Editing a minibinder against the chromosome partitioning protein ParB

The starting design is a 93-residue minibinder that rests its first two helices and a following loop against ParB, a chromosome partitioning protein from Bacillota. Every structure and outcome here reflects how a structure prediction model sees the interface, and none comes from a laboratory measurement.

Target sequence: MNLSDTKLKELQPSQFYISAKKLEDIERWINPSDFSNFEPIPVKQLDGKLVMTDGHTRAVAAIKAGLDHVPLVWDKDELDWDMYRACVNACQEQSVLSPEDLLMRIVSEEDYKEKWDKWCDAMQAEIIRNRK

Starting binder sequence: SAEELARRRRSVELYQQVKQRMGAALTYPVRRAMRAVVDGHDGDAEAVVANLDPEDAALLRRIIAARRRYNESGSEADLDELEALVREFVRRP

Predicted structure:
């Protein structure tokens, strides 16, 4: 797969809410004409899908700026696949199938903590508890 | 400004060096917590250091504090302090 040909809308998110505060911060720095300061979005193959492992807020900022493409990079970190699979499944269950679906999921910092951060903490605790 | 953008690039590079040094300690909850800290949001410092030995954890806590100061100030001096701590962290055996 050639990442340079991959559009943002082809990526499967692993996060289903976006902090409006974080988005505002990124929108101050994003330059649609110059990606030299754009941190590439890390991606990885999971169950036949190209999954975003980070960078959801800047992907949304890019979509709002009218971009089809941004720099992508293969995620080289060791990943906890159980947790990423749970995140992707939760996105799919909520019809978050591309970064465009996150446009209606931009929420306050308080709701981000309540609806995303707490969900993550519970998911992580459950998975860790079930490991022997 | 060009200076602000250069500082932002430096700060992102420092974050990548910390991740690389952490290796297997960089688990999913650690990655999530680190991203929050770097982005200038409420990141849980104890989540970031959870898988590190005490000396690495202590130094990474200092890095997190320096990151927060830089995120608030944007100053070259705070970025220099952050860089010095990251260099110390990366060179540990």
């Amino acid at each position: 797969m050639n990442l340079s040909d991959t559009k943002l809308k082809e990526l499967q998110p692993s996060q289903f809410y976006i902090s409006a505060k974080k988005l505002e911060d990124i929108e101050r720095w994003i330059n649609p004409s110059d990606f030299s300061n754009f941190e590439p979005i890390p991606v990885k193959q999971l169950d036949g899908k190209l999954v975003m492992t980070d960078g959801h807020t800047r992907a949304v900022a890019a979509i709002k700026a009218g971009l089809d493409h941004v720099p992508l990079v293969w995620d080289k970190d060791e990943l906890d696949w159980d947790m990423y699979r749970a995140c992707v499944n939760a996105c799919q269950e909520q019809s978050v199938l591309s970064p465009e679906d996150l446009l209606m999921r931009i929420v306050s910092e308080e709701d981000y903590k309540e609806k995303w951060d707490k969900w993550c903490d519970a998911m992580q605790a459950e998975i860790i508890r079930n490991r022997k | 400004s060009a200076e602000e953008l250069a500082r932002r690039r430096r700060s992102v590079e420092l974050y990548q060096q910390v991740k690389q040094r952490m290796g297997a300690a960089l688990t999913y909850p650690v990655r999530r917590a680190m991203r929050a800290v770097v982005d200038g949001h409420d990141g849980d410092a104890e989540a970031v250091v959870a898988n590190l030995d005490p000396e690495d954890a202590a130094l990474l806590r200092r890095i997190i504090a320096a990151r927060r100061r830089y995120n608030e100030s944007g100053s070259e001096a705070d970025l220099d302090e952050l860089e010095a701590l990251v260099r110390e962290f990366v060179r540990r055996p």

The binder's first helix runs past target Trp29, Asn37 and Glu39. Its second helix sets Tyr28 against a largely nonpolar patch on the target's helices and extends Arg31, Arg32 and Arg35 toward acidic target residues. Each candidate is made from the best design so far, called the incumbent, and is compared with it. All edits are to the binder.

What does Lys19Asn do, given that this first-helix lysine forms a salt bridge with target Asp77? Predicted binding is essentially unchanged, and the starting design stays. The shorter, neutral asparagine finds no lasting partner, which suggests that this salt bridge contributes little.

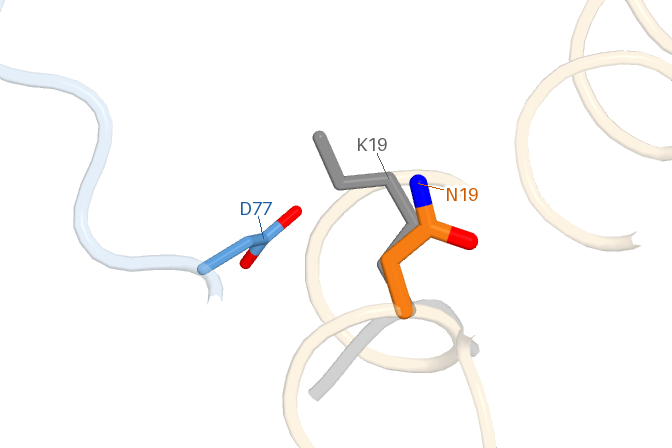
Lys19Asn is shown near target Asp77, with the old side chain in gray, the new one in orange and target residues in blue. In every panel, a dashed line is a polar contact in that particular model; the discussion ignores those that don't recur across predictions.

How does Leu26Arg fare, at a binder loop position that only grazes target Asp77 and Glu78? It ranks far lower and is dropped. The binder can no longer be placed reliably on the target. A positive charge might seem suited to these acidic neighbours, and the contacts do not explain the loss.

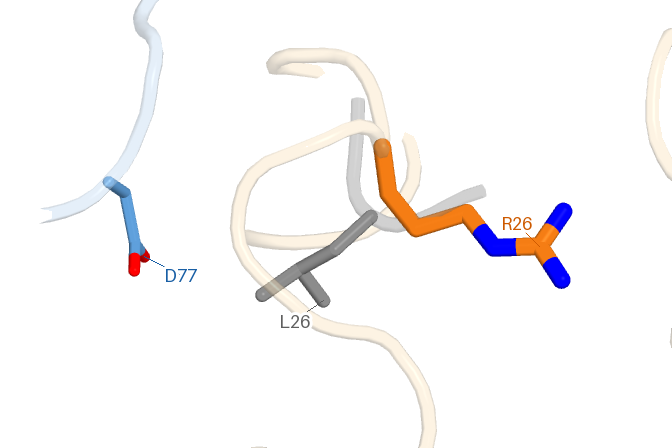
Leu26Arg is shown with target Asp77.

What happens with Tyr28Trp/Gly40Tyr? Binder Tyr28 lies against target Met83, Tyr84, Cys87, Met123 and Gln124, while Gly40, in a binder loop, has no consistent contact. The pair is predicted to diminish binding and is not kept. No dependable arrangement of the complex emerges. Both edits add bulk, so crowding is possible, but neither can be blamed individually.

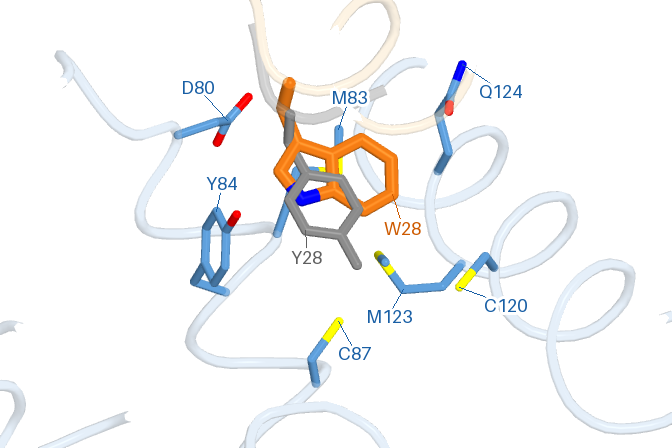
Tyr28Trp is shown among target residues including Met83, Tyr84, Cys87 and Met123.

What follows from Arg31Leu/Arg32Gln in the second helix? Binder Arg31 forms salt bridges with target Asp75 and Asp77 and hydrogen bonds with target Tyr84 and the Thr53 backbone. Binder Arg32 pairs with target Asp117 and Asp121, rests on Cys120 and hydrogen bonds to Gln124. Predicted binding is greatly reduced, and the incumbent stays. The binder's position becomes uncertain, plausibly because both acidic patches lose a positive partner, although this candidate cannot separate the two edits.

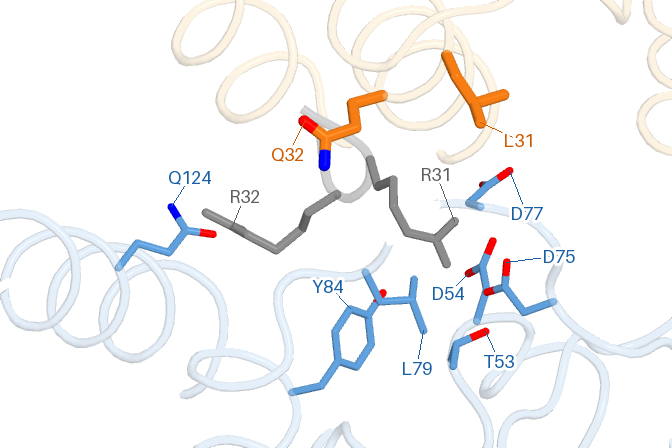
Arg31Leu/Arg32Gln is laid onto the earlier design's pose, near target Thr53, Asp75, Asp77, Tyr84 and Gln124.

How does the first helix respond to Val12Tyr/Lys19Tyr, replacing the valine against target Glu39 and the lysine paired with target Asp77? The candidate ranks far lower and is set aside. It has no well-defined placement. Since the lysine's salt bridge seemed dispensable earlier, the bulk of one or both rings is a likelier cause.

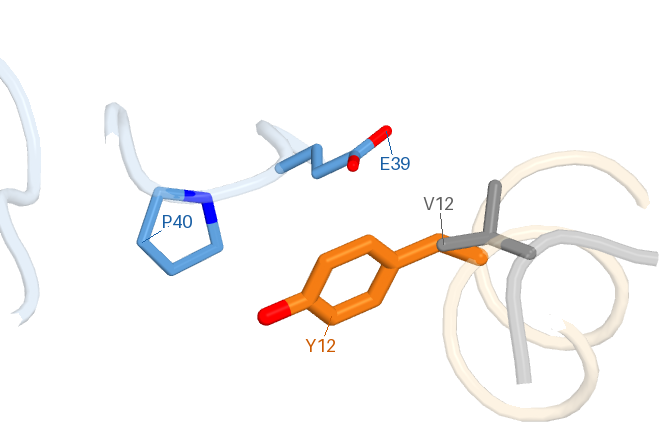
Val12Tyr is shown with target Glu39 and Pro40.

What about Arg32Asn alone, which replaces the binder's partner for target Asp117 and Asp121? This candidate underperforms badly in silico and is discarded. There is no trustworthy pose to inspect, but asparagine probably lacks the charge and reach needed to engage those aspartates.

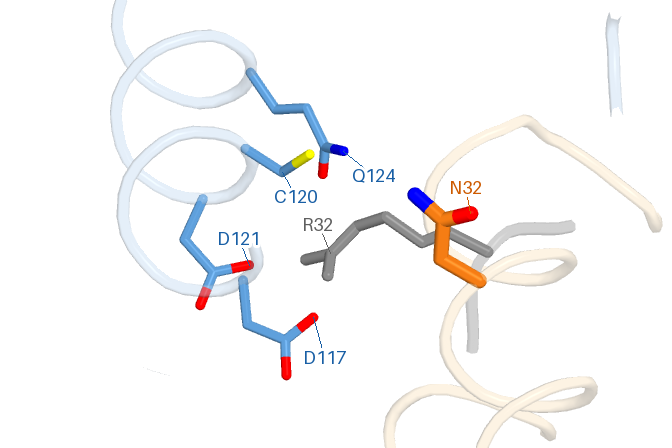
Arg32Asn is shown with target Asp117, Cys120, Asp121 and Gln124.

What comes of Tyr28Ile, where the binder's ring lies on the patch around target Met83 and Met123? The edit is expected to hurt severely, so the starting design remains. The complex no longer takes a clear shape. Isoleucine is nonpolar, but its short, branched side chain probably cannot cover the surface that a flat ring does.

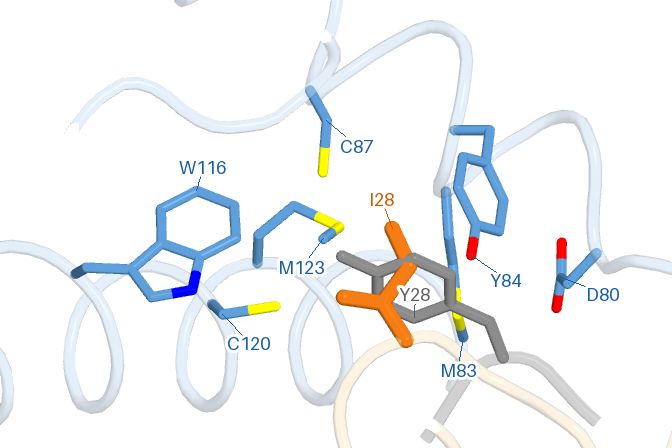
Tyr28Ile is shown among target Met83, Tyr84, Cys87, Trp116 and Met123.

What does Pro29Ala do early in the second helix, where proline leans on target Gln124? It is predicted to boost binding, and this candidate becomes the incumbent. Binder Ala29 makes a backbone hydrogen bond to that glutamine. Unlike proline, alanine has a backbone NH to donate, which may account for the gain.

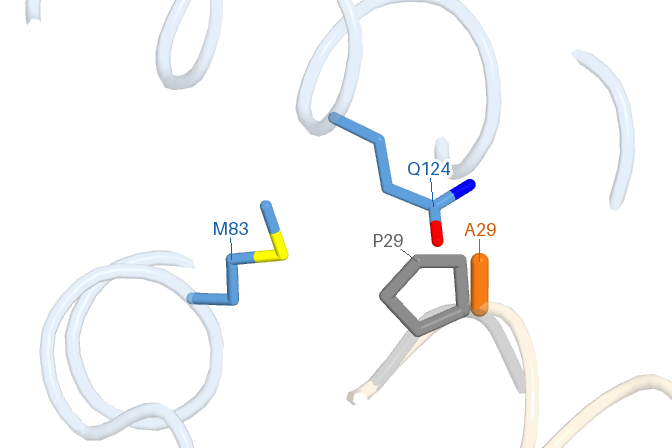
Pro29Ala is shown with target Met83 and Gln124.

How does Val12His compare, replacing a small nonpolar contact with target Glu39? It ranks lower, and valine stays. The histidine both touches the glutamate and hydrogen bonds to it, so the contacts offer no obvious explanation. An exposed hydrogen bond may simply gain little over bonding to water.

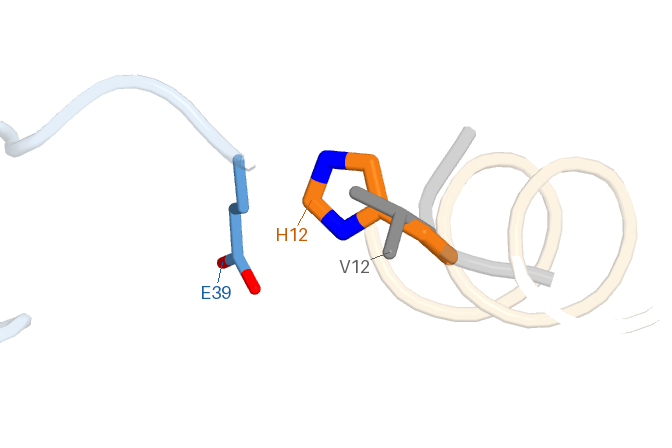
Val12His is shown with target Glu39.

What is the effect of Arg31Tyr? In the incumbent, this arginine engages target Thr53, Asp75, Asp77 and Tyr84 and also rests on Leu79. Predicted binding is sharply reduced, and the edit is dropped. The binder finds no convincing position, probably because a neutral ring cannot reproduce arginine's network of salt bridges and hydrogen bonds.

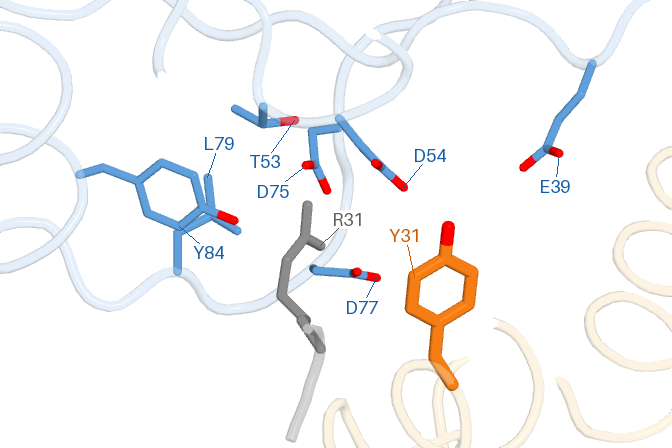
Arg31Tyr is laid onto the earlier design's pose, near target Thr53, Asp75, Asp77, Leu79 and Tyr84.

Where does Arg32Tyr land, replacing the arginine that spans target Asp117, Cys120 and Asp121? It ranks far below the incumbent and is not kept. The docking is unresolved, as it was with asparagine. Neither a small nor a large neutral residue serves here, which points to a need for a long, positive side chain.

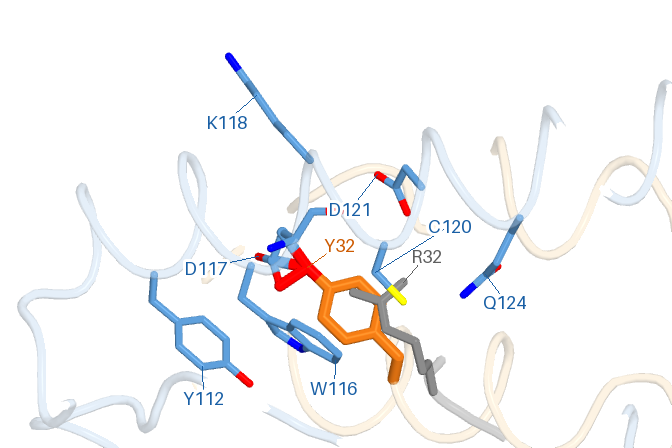
Arg32Tyr is shown among target Trp116, Asp117, Cys120 and Asp121.

What happens with Tyr28Trp/Ala29Val, which alters both the ring on the nonpolar patch and the alanine bonded to target Gln124? The pair underperforms in silico, and the incumbent holds. Tryptophan keeps the tyrosine's neighbours, adds target Cys120 and hydrogen bonds to Gln124, but valine only brushes that glutamine. Binder Leu26, Arg35 and His41 lose contacts with target Asp77, Glu39 and Lys22, respectively. The combined bulk may disturb the fit elsewhere.

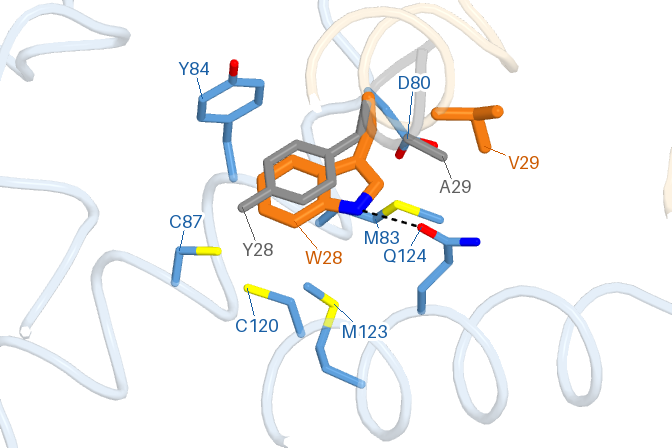
Tyr28Trp/Ala29Val is shown with target Met83, Tyr84, Cys87, Cys120, Met123 and Gln124.

What does Asp42Ala change, given that this binder loop residue has no persistent target contact in the incumbent? It is predicted to diminish binding greatly and is rejected. No reliable pose remains, and the incumbent's contacts do not say why. The aspartate paired with target Lys113 in the starting design, so it may supply a useful charge or help shape the loop.

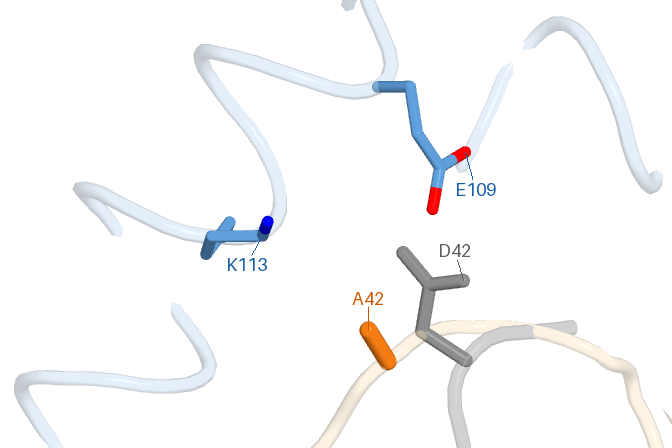
Asp42Ala is shown with target Glu109 and Lys113.

How does Gln16His fare, at a first-helix position that hydrogen bonds to target Glu39? Predicted binding is improved, and the edit joins Pro29Ala in the incumbent. Histidine keeps the bond, while binder Arg9 loses one to the backbone of target Ser36. The contacts do not clearly explain the gain, though the less flexible histidine may hold its donor in place more easily.

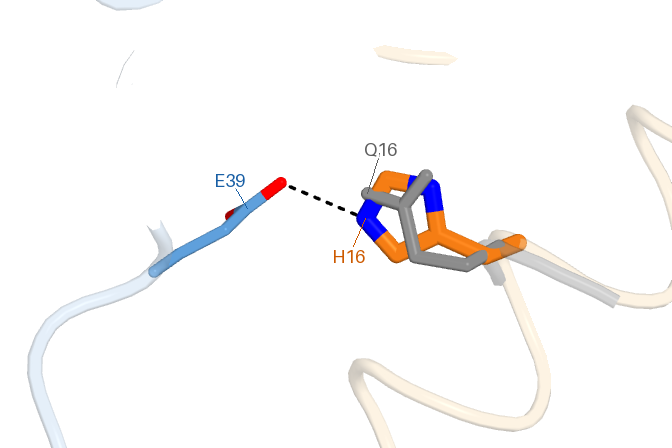
Gln16His is shown with target Glu39.

What results from Val12Ile/Tyr28Phe, changing the valine beside target Glu39 and the tyrosine on the nonpolar patch? This candidate outperforms the incumbent in silico, and both edits are carried forward. Isoleucine still rests on the glutamate. Phenylalanine keeps target Met83, Tyr84, Cys87 and Met123 and trades Gln124 for Cys120. Better nonpolar packing at either site could be responsible.

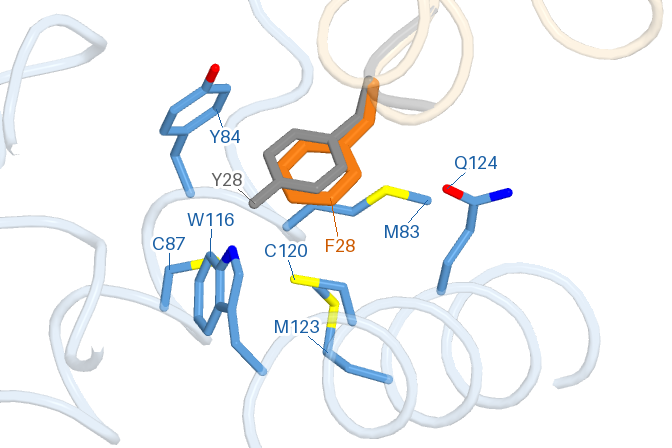
Tyr28Phe is shown among target Met83, Tyr84, Cys87, Cys120 and Met123.

What about Leu5Thr, near the start of the first helix, where leucine touches target Trp29 and Asn37? Predicted binding is about the same, so the incumbent stays. Threonine retains only the asparagine contact, while binder Arg9 picks up target Ser36. This edge of the interface appears able to absorb a small rearrangement.

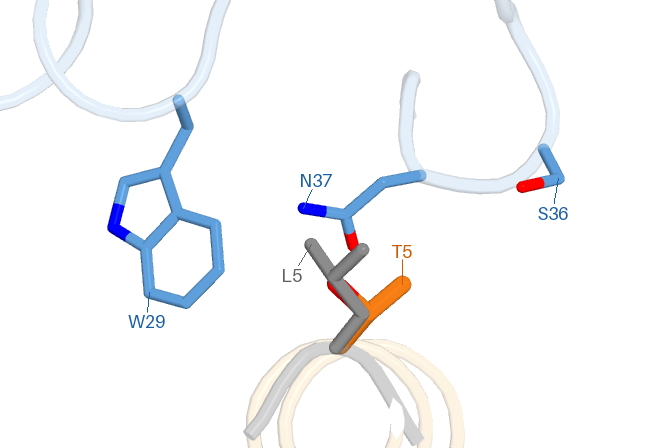
Leu5Thr is shown with target Trp29, Ser36 and Asn37.

How does Arg35Lys compare? This second-helix arginine forms salt bridges with target Glu39 and Asp54, close to the like charge of target Arg58. The edit is expected to hurt and is not adopted. Lysine keeps the Asp54 bridge and the unfavorable neighbour but loses Glu39, while binder Phe28 gains contact with target Gln124. Arginine's broad charged tip seems better able to reach both acids.

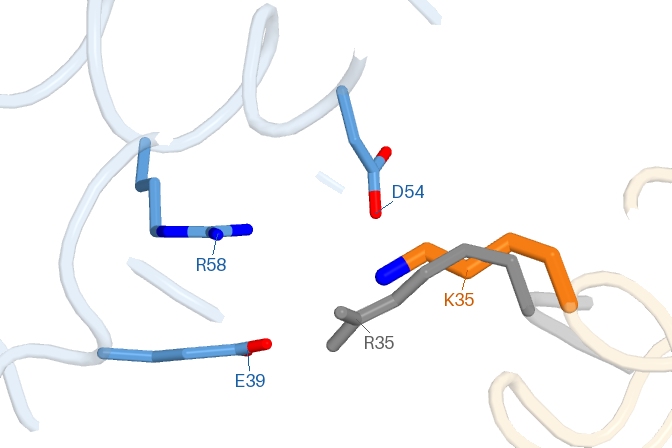
Arg35Lys is shown with target Glu39, Asp54 and Arg58.

What follows from Arg9Leu/Phe28Asp, replacing a first-helix contact with target Asn37 and the ring on the nonpolar patch? The candidate ranks far lower and is discarded. Its placement on the target is uncertain. Putting a short, charged aspartate against methionines and cysteines is probably costly, although the edit at position 9 may contribute too.

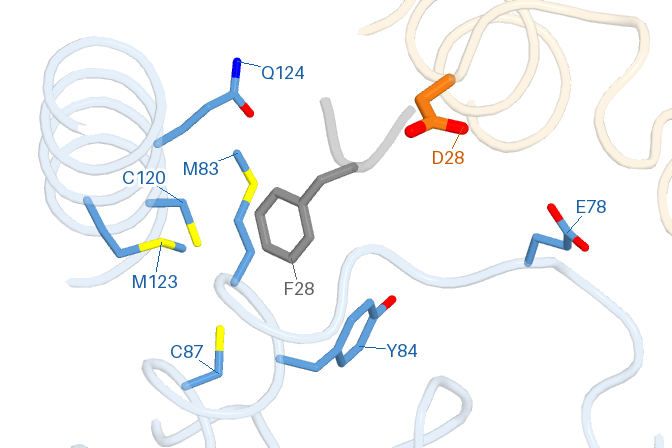
Phe28Asp is laid onto the earlier design's pose, near target Met83, Tyr84, Cys87, Cys120 and Met123.

What does Arg31His/Arg35His do, where the first arginine pairs with target Asp75 and Asp77 and the second with target Glu39 and Asp54? Predicted binding is greatly reduced, and the incumbent stands. The binder shifts, with both histidines hydrogen bonding to target Asp54 and His35 also to target Lys22. New contacts arise at binder Ala24, Phe28 and Arg32, while others vanish at Arg9, Leu26 and His41. Shorter, mostly neutral histidines apparently cannot make up for the lost salt bridges.

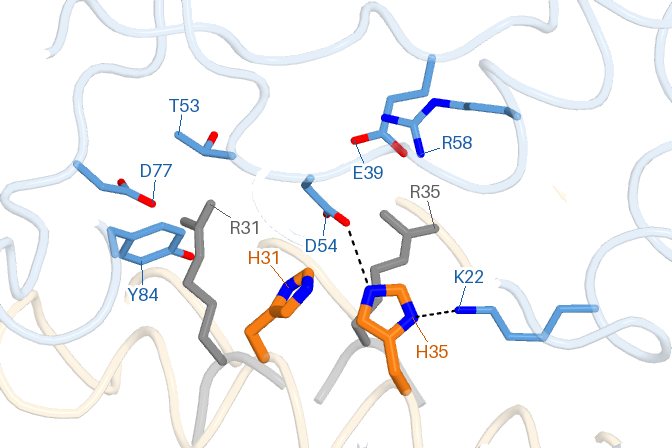
Arg31His/Arg35His is shown with target Lys22, Glu39, Asp54 and Asp77.

The best design overall carries Val12Ile/Gln16His/Tyr28Phe/Pro29Ala. It ranks far higher than the start, and its interface is predicted with confidence.

Final binder sequence: SAEELARRRRSIELYHQVKQRMGAALTFAVRRAMRAVVDGHDGDAEAVVANLDPEDAALLRRIIAARRRYNESGSEADLDELEALVREFVRRP

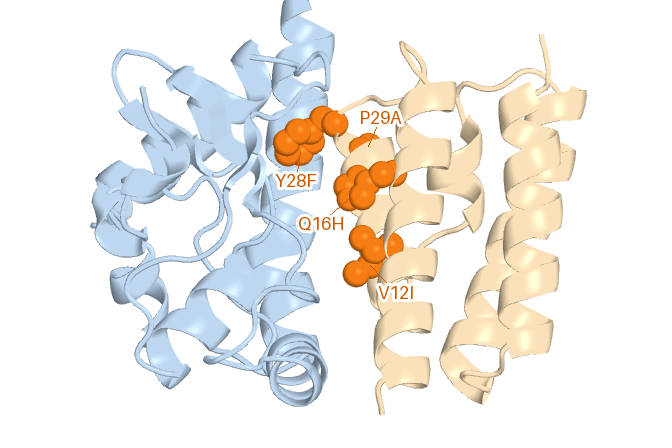
The final complex is shown with the target in pale blue, the binder in pale orange and the side chains that differ from the start as orange spheres.

The predictions favor a binder whose second helix combines an aromatic ring with arginines. Position 28 suits phenylalanine or tyrosine against target Met83, Tyr84, Cys87 and Met123, and alanine at 29 allows a backbone hydrogen bond to target Gln124. Binder Arg31 serves target Asp75 and Asp77, Arg32 serves Asp117 and Asp121, and Arg35 serves Glu39 and Asp54. On the first helix, isoleucine or valine at 12 and histidine at 16 suit target Glu39, while threonine at 5 and asparagine at 19 are tolerated.

The same predictions argue against replacing those second-helix arginines, giving up the ring at binder position 28, or placing a ring at 12. Tryptophan at 28 is doubtful, though it appears only alongside other edits. Binder Leu26 and Asp42 are also best kept, since editing them greatly reduces predicted binding despite their sparse contact with the target.